Stepwise residue replacements in a computed minibinder against a type III secretion chaperone

Target, a type III secretion system chaperone from Hyphomicrobiales (possibly one domain of it): MSANFETTIRRLWSGLRLPAPTFRDKPEVTLSIDGTDLKLAETADGRGLTVSGRLGRLSADPGERDGQTRRLLQIGLGLMASNCSWVGVDPDDPAGATMLAEARFDYADGRGDRLIGVIENVIQAVEILSPELSTRSRREPDHRGGTGGLEEAMIFRP
Binder at the outset, an 87-residue minibinder: HKTNKEFLEEFIDEIIEIIEEMAEETDDEDRKEYLKELAAYLKELKKSFKGNPTILEILRIFQEIAELAFSNGDPEEFEEVFSVFLQ

Predicted complex (target, then binder):
Amino acid sequence: MSANFETTIRRLWSGLRLPAPTFRDKPEVTLSIDGTDLKLAETADGRGLTVSGRLGRLSADPGERDGQTRRLLQIGLGLMASNCSWVGVDPDDPAGATMLAEARFDYADGRGDRLIGVIENVIQAVEILSPELSTRSRREPDHRGGTGGLEEAMIFRP
Amino acid sequence: HKTNKEFLEEFIDEIIEIIEEMAEETDDEDRKEYLKELAAYLKELKKSFKGNPTILEILRIFQEIAELAFSNGDPEEFEEVFSVFLQ
């Protein structure tokens, strides 16, 4: 984990008016905004971080899964243009059936307000894409309204 | 009508064309070189396809392309690159 990750996350928390974050061993934090759970993780090259939001699971039914995947592809291509965001597969699901909306933020941009915009774009992508999967998979556990009600889950430091 | 492979190759070809046009239009030599290298990478990626991919495999390839395209540039500059697929 780099000092850039910690500095970037501290700046983000401050901009969201959250208490200072606590870091653990992994360069990864979670953030919940209005029921949308996000994971922010440092990239393997250490040059930035990925913002990921869960869309849900693909159907176990092959026909429905094929339709879901086609719609995710079509809408996701549009979101690369409109939101600089894309559809990905959750590497932590060995079945390859959990889908994410993702975007990247590079530290070289040097601007913390750009990360907030990246996060907003991912939240919008989740809202647009989640209905293409099961609506029940779209329900997220931590919905906290208002300022200061955001969940801060695991915080990892190297 | 089109196979998944043909669709994917057409997608990549359109991205390459736009990236090469951007490289010709920029006065920034570092950005020009980056865009040329990106176009060359996409051309090699297209040659690597060995069969007819599933839609999920296409999504994984798009995930890789997006990560690469947005990792070294201004995301707003690449909005036009990807807007061609809103048609």

Chaperones of this class typically hold secreted proteins ready for export from the bacterial cell. The site studied here combined a target helix, running from D66 to A81, with neighboring strands that carried W86 to V89 and M99 to D106. Its greasy surface came from L73, L77, M80, W86, V87 and M99. Charged residues lay around it: R47, R70 and R104 were positive, and D66, E102 and D106 were negative.

The starting binder met this surface mainly through its third helix. There I55, I58, L59 and F62 lay along the target helix, Q63 reached W86, G88 and E102, and F70 sat against C84 and W86. F7 and F11 of the first helix touched L73 and L77, and F82 of the fourth helix met M80 and A81. All structures and all effects on binding described below were computed; none was measured in an experiment. Each step was compared with the best design up to that point, called the baseline.

Step 1 combined two replacements, R60K in helix 3 and S83G in helix 4. In the starting binder, R60 lay against the target's V89, and S83 came only marginally near A81. If the binder were edited by R60K and S83G, it was predicted to bind the target about as strongly, so the baseline stayed as it was. K60 still rested on V89 and G83 stayed at the margin of A81, although F7 lost its contact with L73. Lysine keeps the positive charge and a long chain, which probably explains the small effect at position 60.

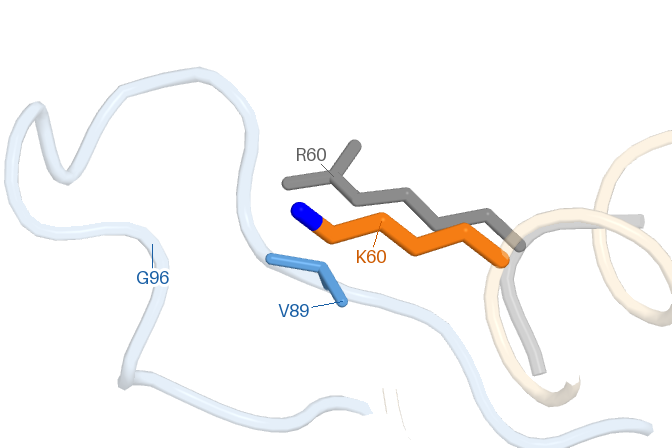
Close-up of R60K near target residues V89 and G96, with the old side chain in gray, the new one in orange and the target's residues in blue. In every panel, a dashed line is a polar contact in that particular model; the text follows the consensus of the predictions, so the two can differ.

Step 2 was the single replacement E17K, in helix 1. E17 had no lasting contact with the target. For the E17K variant, binding was expected to be roughly on par with the baseline's, and the replacement was not kept. K17 also stayed clear of the target. Elsewhere, the binder's N72 gained a hydrogen bond to R47, with no evident benefit. Reversing a charge probably mattered little here because the side chain had no partner on the target.

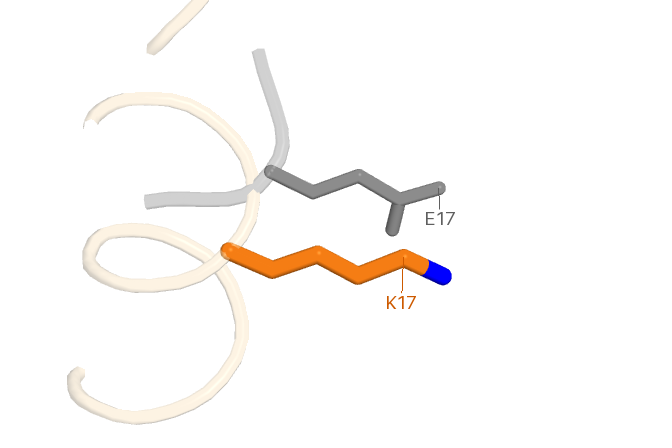
Close-up of E17K, where no target residue is close enough to be drawn.

Step 3 paired L59Q with F62I, both in helix 3. L59 had packed against T69, L73 and V87, and F62 against L73 and L77. Following L59Q and F62I, the complex was predicted to be less stable, and neither replacement was carried forward. The model gave no reliable placement for the edited binder, so its new contacts cannot be read. A likely reason is the loss of greasy surface, since glutamine is polar and isoleucine is smaller than phenylalanine and not aromatic. The pair was tried together, so the share of each is unknown.

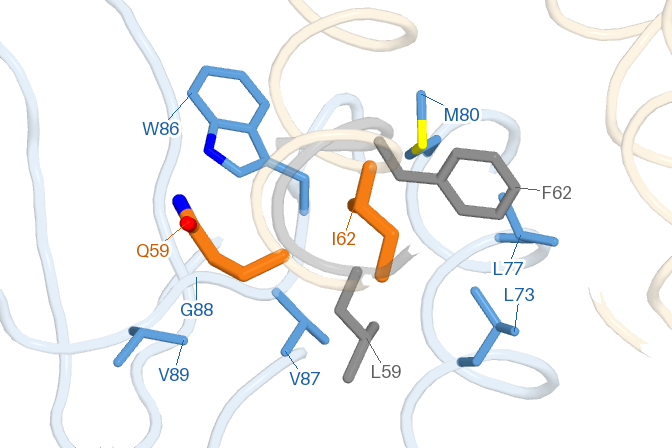
Close-up of L59Q and F62I near target residues L73, L77, M80, W86, V87, G88 and V89.

Step 4 was F62K alone, which replaced the same phenylalanine that touched L73 and L77. Per the model, binding after F62K moved far downward relative to the baseline, which remained unchanged. Again the predicted placement was too uncertain for contacts to be described. Lysine brings a positive charge to a spot lined by leucines, and the cost of burying that charge is the probable cause.

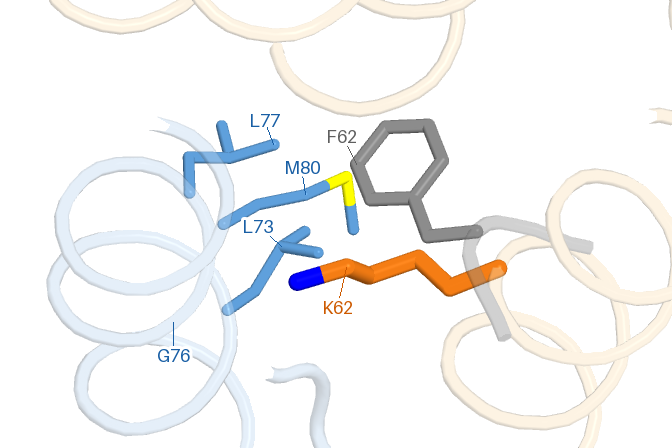
Close-up of F62K near target residues L73, G76, L77 and M80.

Step 5 was Q63R, one position further along helix 3. Q63 had rested on W86 and G88 and formed a hydrogen bond to E102. For binding to the target, Q63R was predicted to be harmful, and Q63 was retained. No dependable pose emerged for the variant. An arginine might have been expected to suit the negative E102, so charge attraction alone does not account for the result. The longer, charged side chain may have fitted poorly where the neutral glutamine had lain.

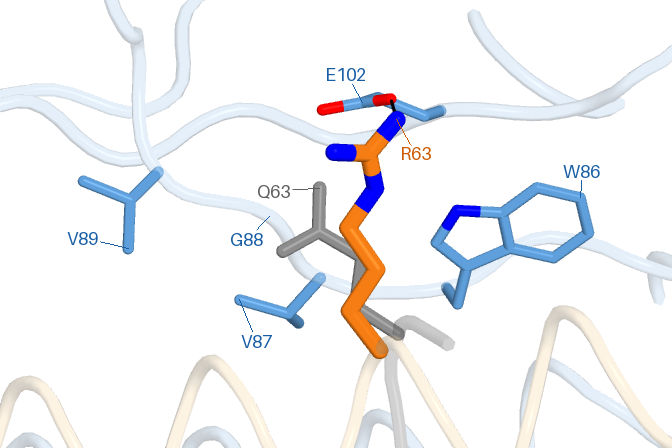
Close-up of Q63R near target residues W86, V87, G88, V89 and E102.

Step 6 was D74W, in the loop before helix 4. D74 had no steady contact with the target. The model treated D74W as a more or less neutral edit for binding, and the baseline kept its aspartate. W74 found no steady contact either. A large aromatic side chain can add binding surface only where it meets the target, which probably explains the lack of gain.

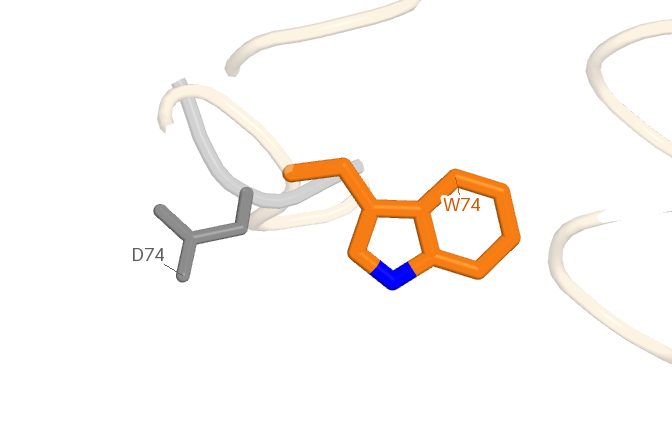
Close-up of D74W with the old binder laid onto the new pose, where no target residue is close enough to be drawn.

Step 7 joined I55L and F62W, both in helix 3. I55 had packed on T69, R70 and L73, while F62 had packed on L73 and L77. Edited by I55L and F62W, the binder was predicted to bind the target far more strongly, and both replacements entered the baseline. W62 now lay across L73, G76, M80, W86 and V87, and L55 touched D66, T69 and R70. In helix 1, F11 gained L73, while E14 and I18 gained L77. L59 gave up T69, and F82 lost M80 and A81. The broad, aromatic surface of tryptophan probably suited this greasy patch, but the step does not separate its effect from that of I55L.

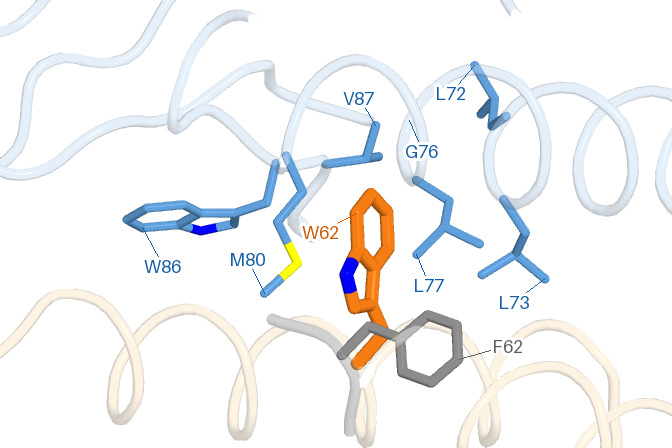
Close-up of F62W near target residues L72, L73, G76, L77, M80, W86 and V87.

Step 8 was A69V, in helix 3. A69 had only grazed the target's M80. For the A69V variant, binding was expected to be about equal to the new baseline's, and the alanine stayed. V69 packed more firmly on M80, as a larger greasy side chain can. That modest extra contact evidently brought no clear predicted gain.

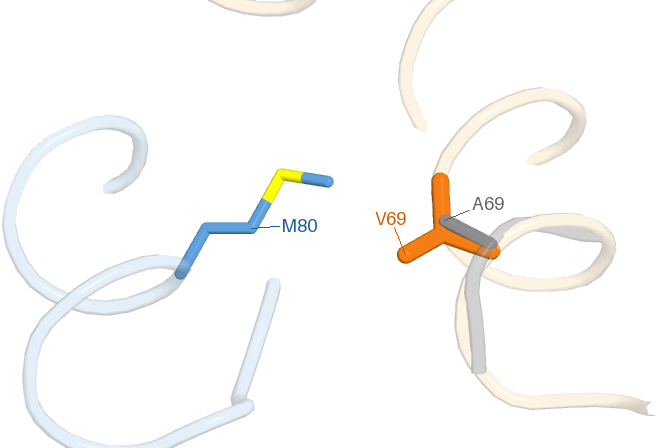
Close-up of A69V near target residue M80.

Step 9 was I18Q, in helix 1, where I18 had packed on L77 and A81. Following I18Q, the complex was predicted to be far less stable, and the replacement was dropped. Q18 held no steady contact, and the whole binder shifted on the target. F11 lost L73, E14 lost L77 and W62 lost W86, while F82 regained M80 and A81 and L86 gained G78. Glutamine is polar, so it was probably a poor substitute for isoleucine against the greasy L77 and A81.

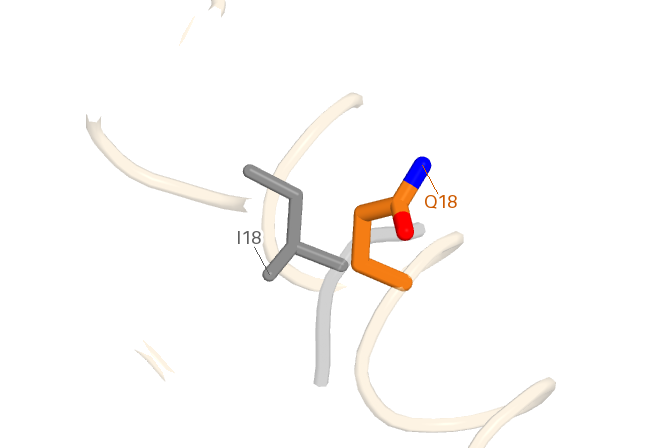
Close-up of I18Q with the old binder laid onto the new pose, where no target residue is close enough to be drawn.

Step 10 was A66G, in helix 3. A66 had packed on M80 and W86. Per the model, binding after A66G moved plainly upward relative to the baseline, and G66 was carried forward. The glycine itself only skimmed M80 and W86, so its own contacts do not explain the gain. The neighboring E67, however, now formed a salt bridge with the target's R104. That pairing of opposite charges may be the reason, though glycine often loosens a helix and the benefit should not be assumed elsewhere.

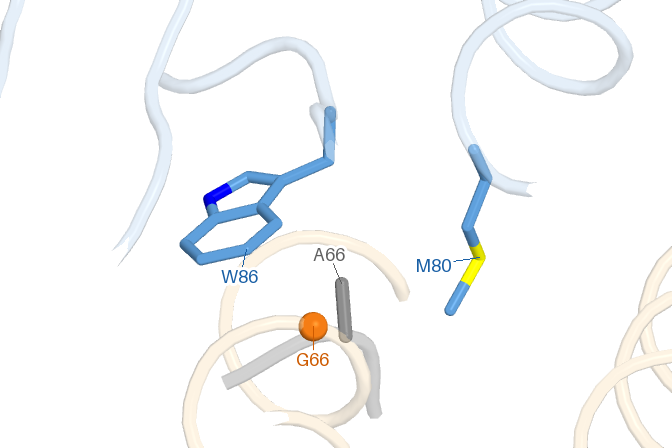
Close-up of A66G near target residues M80 and W86.

Step 11 combined E14Q in helix 1 with E37G in helix 2. E14 had packed on L77, and E37 had no steady contact with the target. For binding to the target, E14Q with E37G was predicted to be largely inconsequential, and neither was adopted. Q14 still lay on L77, G37 remained without a steady contact, and N4 gained a hydrogen bond to R70. Glutamine is close to glutamate in size, which may be why the contact at position 14 survived the loss of charge.

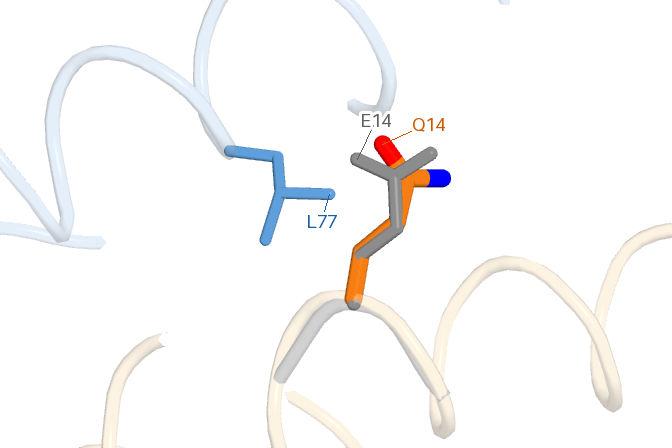
Close-up of E14Q near target residue L77.

Step 12 was M22F, near the end of helix 1. M22 had made no steady contact with the target. The model rated M22F as a nearly neutral edit for binding, so M22 remained in the baseline. F22 came just within reach of M80 and A81, and N4 again gained a hydrogen bond to R70. Such a slight approach probably offered the larger aromatic ring too little surface to matter.

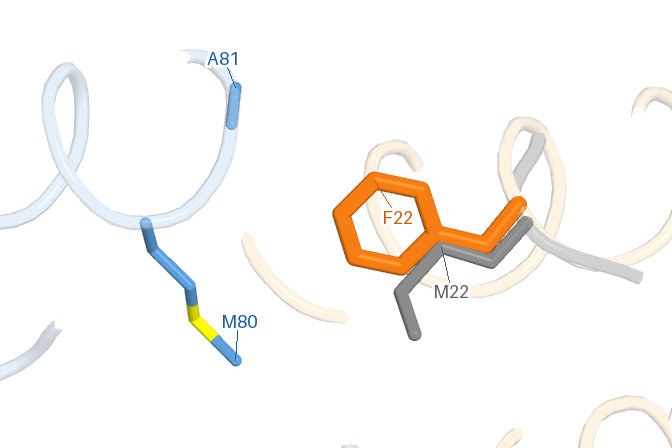
Close-up of M22F near target residues M80 and A81.

Step 13 was T3S, in the loop before helix 1, where T3 had no steady contact with the target. If the binder were edited by T3S, it was predicted to bind about as strongly as before, and the threonine was left in place. S3 made no steady contact either. The two side chains are both small and carry a hydroxyl group, so little change would be expected.

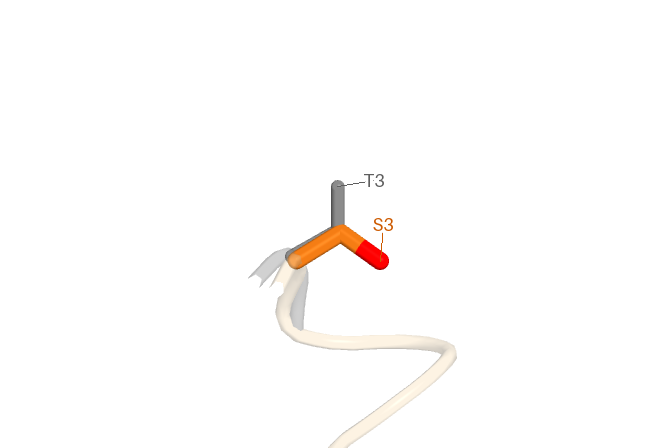
Close-up of T3S, where no target residue is close enough to be drawn.

Step 14 was F70H, at the end of helix 3. F70 had packed on M80, C84 and W86. For the F70H variant, binding was expected to be far weaker than the baseline's, and F70 was kept. H70 still touched the same target residues, while W62 lost L77 and N4 gained a hydrogen bond to R70. The contacts alone therefore do not account for so large a drop. Histidine's ring is more polar than phenylalanine's, which may have suited this greasy pocket less well.

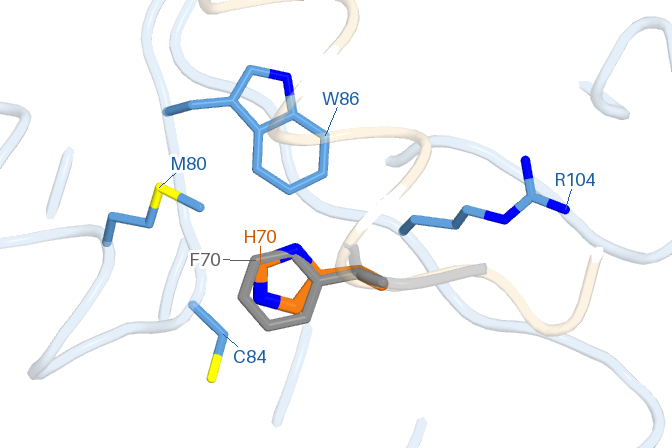
Close-up of F70H near target residues M80, C84, W86 and R104.

Step 15 was Q63D, a second replacement at position 63. In the current baseline, Q63 packed on W86 and G88 and formed hydrogen bonds to E102 and to the backbone of V89. Following Q63D, the complex was predicted to be less stable, and Q63 stayed. D63 kept W86 and G88 and gained a hydrogen bond to W86, but lost those to V89 and E102. Elsewhere, N4 bonded to R70, I15 lost L77, and L59 exchanged G88 for T69. Aspartate put a negative charge close to the negative E102, and their repulsion is a likely cause.

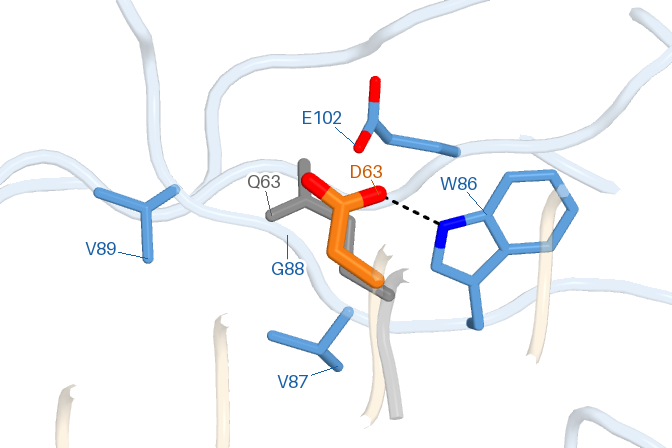
Close-up of Q63D near target residues W86, V87, G88, V89 and E102.

Step 16 was E77L, in helix 4. E77 had formed a salt bridge with the target's R47. Per the model, binding after E77L moved far downward relative to the baseline, and the glutamate was retained. L77 of the binder had no steady contact, and the hydrogen bonds from N72, through both its backbone and its side chain, to D106 were also lost. Leucine has no charge to offer R47, so the missing salt bridge probably contributed.

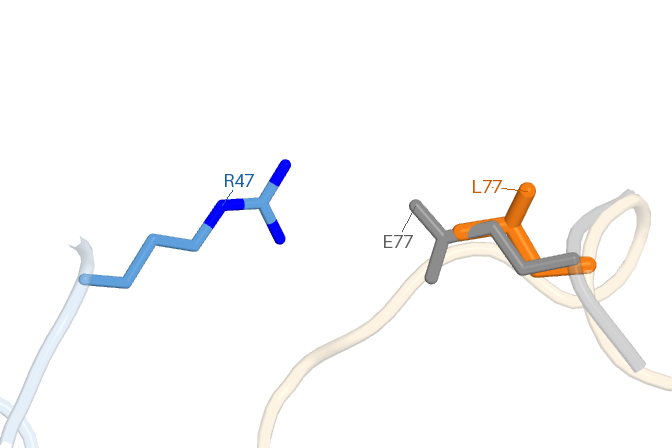
Close-up of E77L near target residue R47.

The best design overall was therefore the one reached with A66G, which differed from the starting binder by I55L, F62W and A66G and was predicted to bind far more strongly: HKTNKEFLEEFIDEIIEIIEEMAEETDDEDRKEYLKELAAYLKELKKSFKGNPTLLEILRIWQEIGELAFSNGDPEEFEEVFSVFLQ

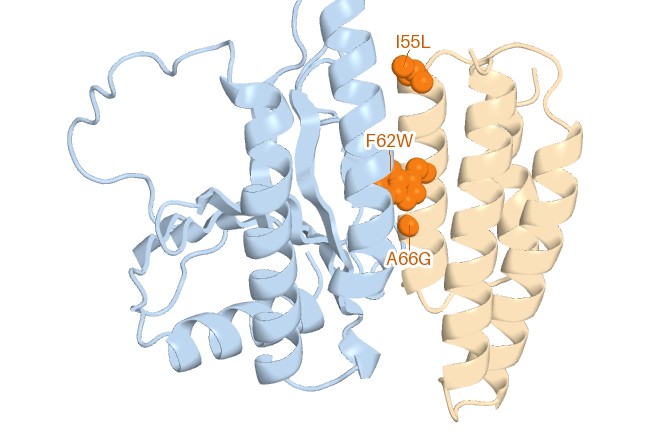
The whole final complex, with the target in pale blue, the binder in pale orange and the side chains that differ from the start shown as orange spheres.

Taken together, the predictions favored a binder that covers the target's L73, L77, M80, W86 and V87 with greasy side chains. Position 62 was central: a large aromatic residue was favored, above all tryptophan, and lysine was strongly disfavored. Isoleucine there remains unresolved because it was tried only alongside L59Q, just as the gain with tryptophan was shared with I55L. Position 18 called for a greasy residue facing L77 and A81, and position 70 for phenylalanine rather than histidine.

Around that core, the predictions favored matched polar partners. Position 63 was best served by a neutral glutamine near W86, V89 and E102, as arginine and aspartate both fared worse. An acid at position 77 suited R47, and E67 could pair with R104, a contact that appeared with glycine at position 66. Replacements at positions 3, 17 and 74, which had no steady contact with the target, changed little. The predictions thus advise against placing charge or polarity in the greasy core, giving up the acid that faces R47, or expecting a bulky residue to help where it cannot reach the target.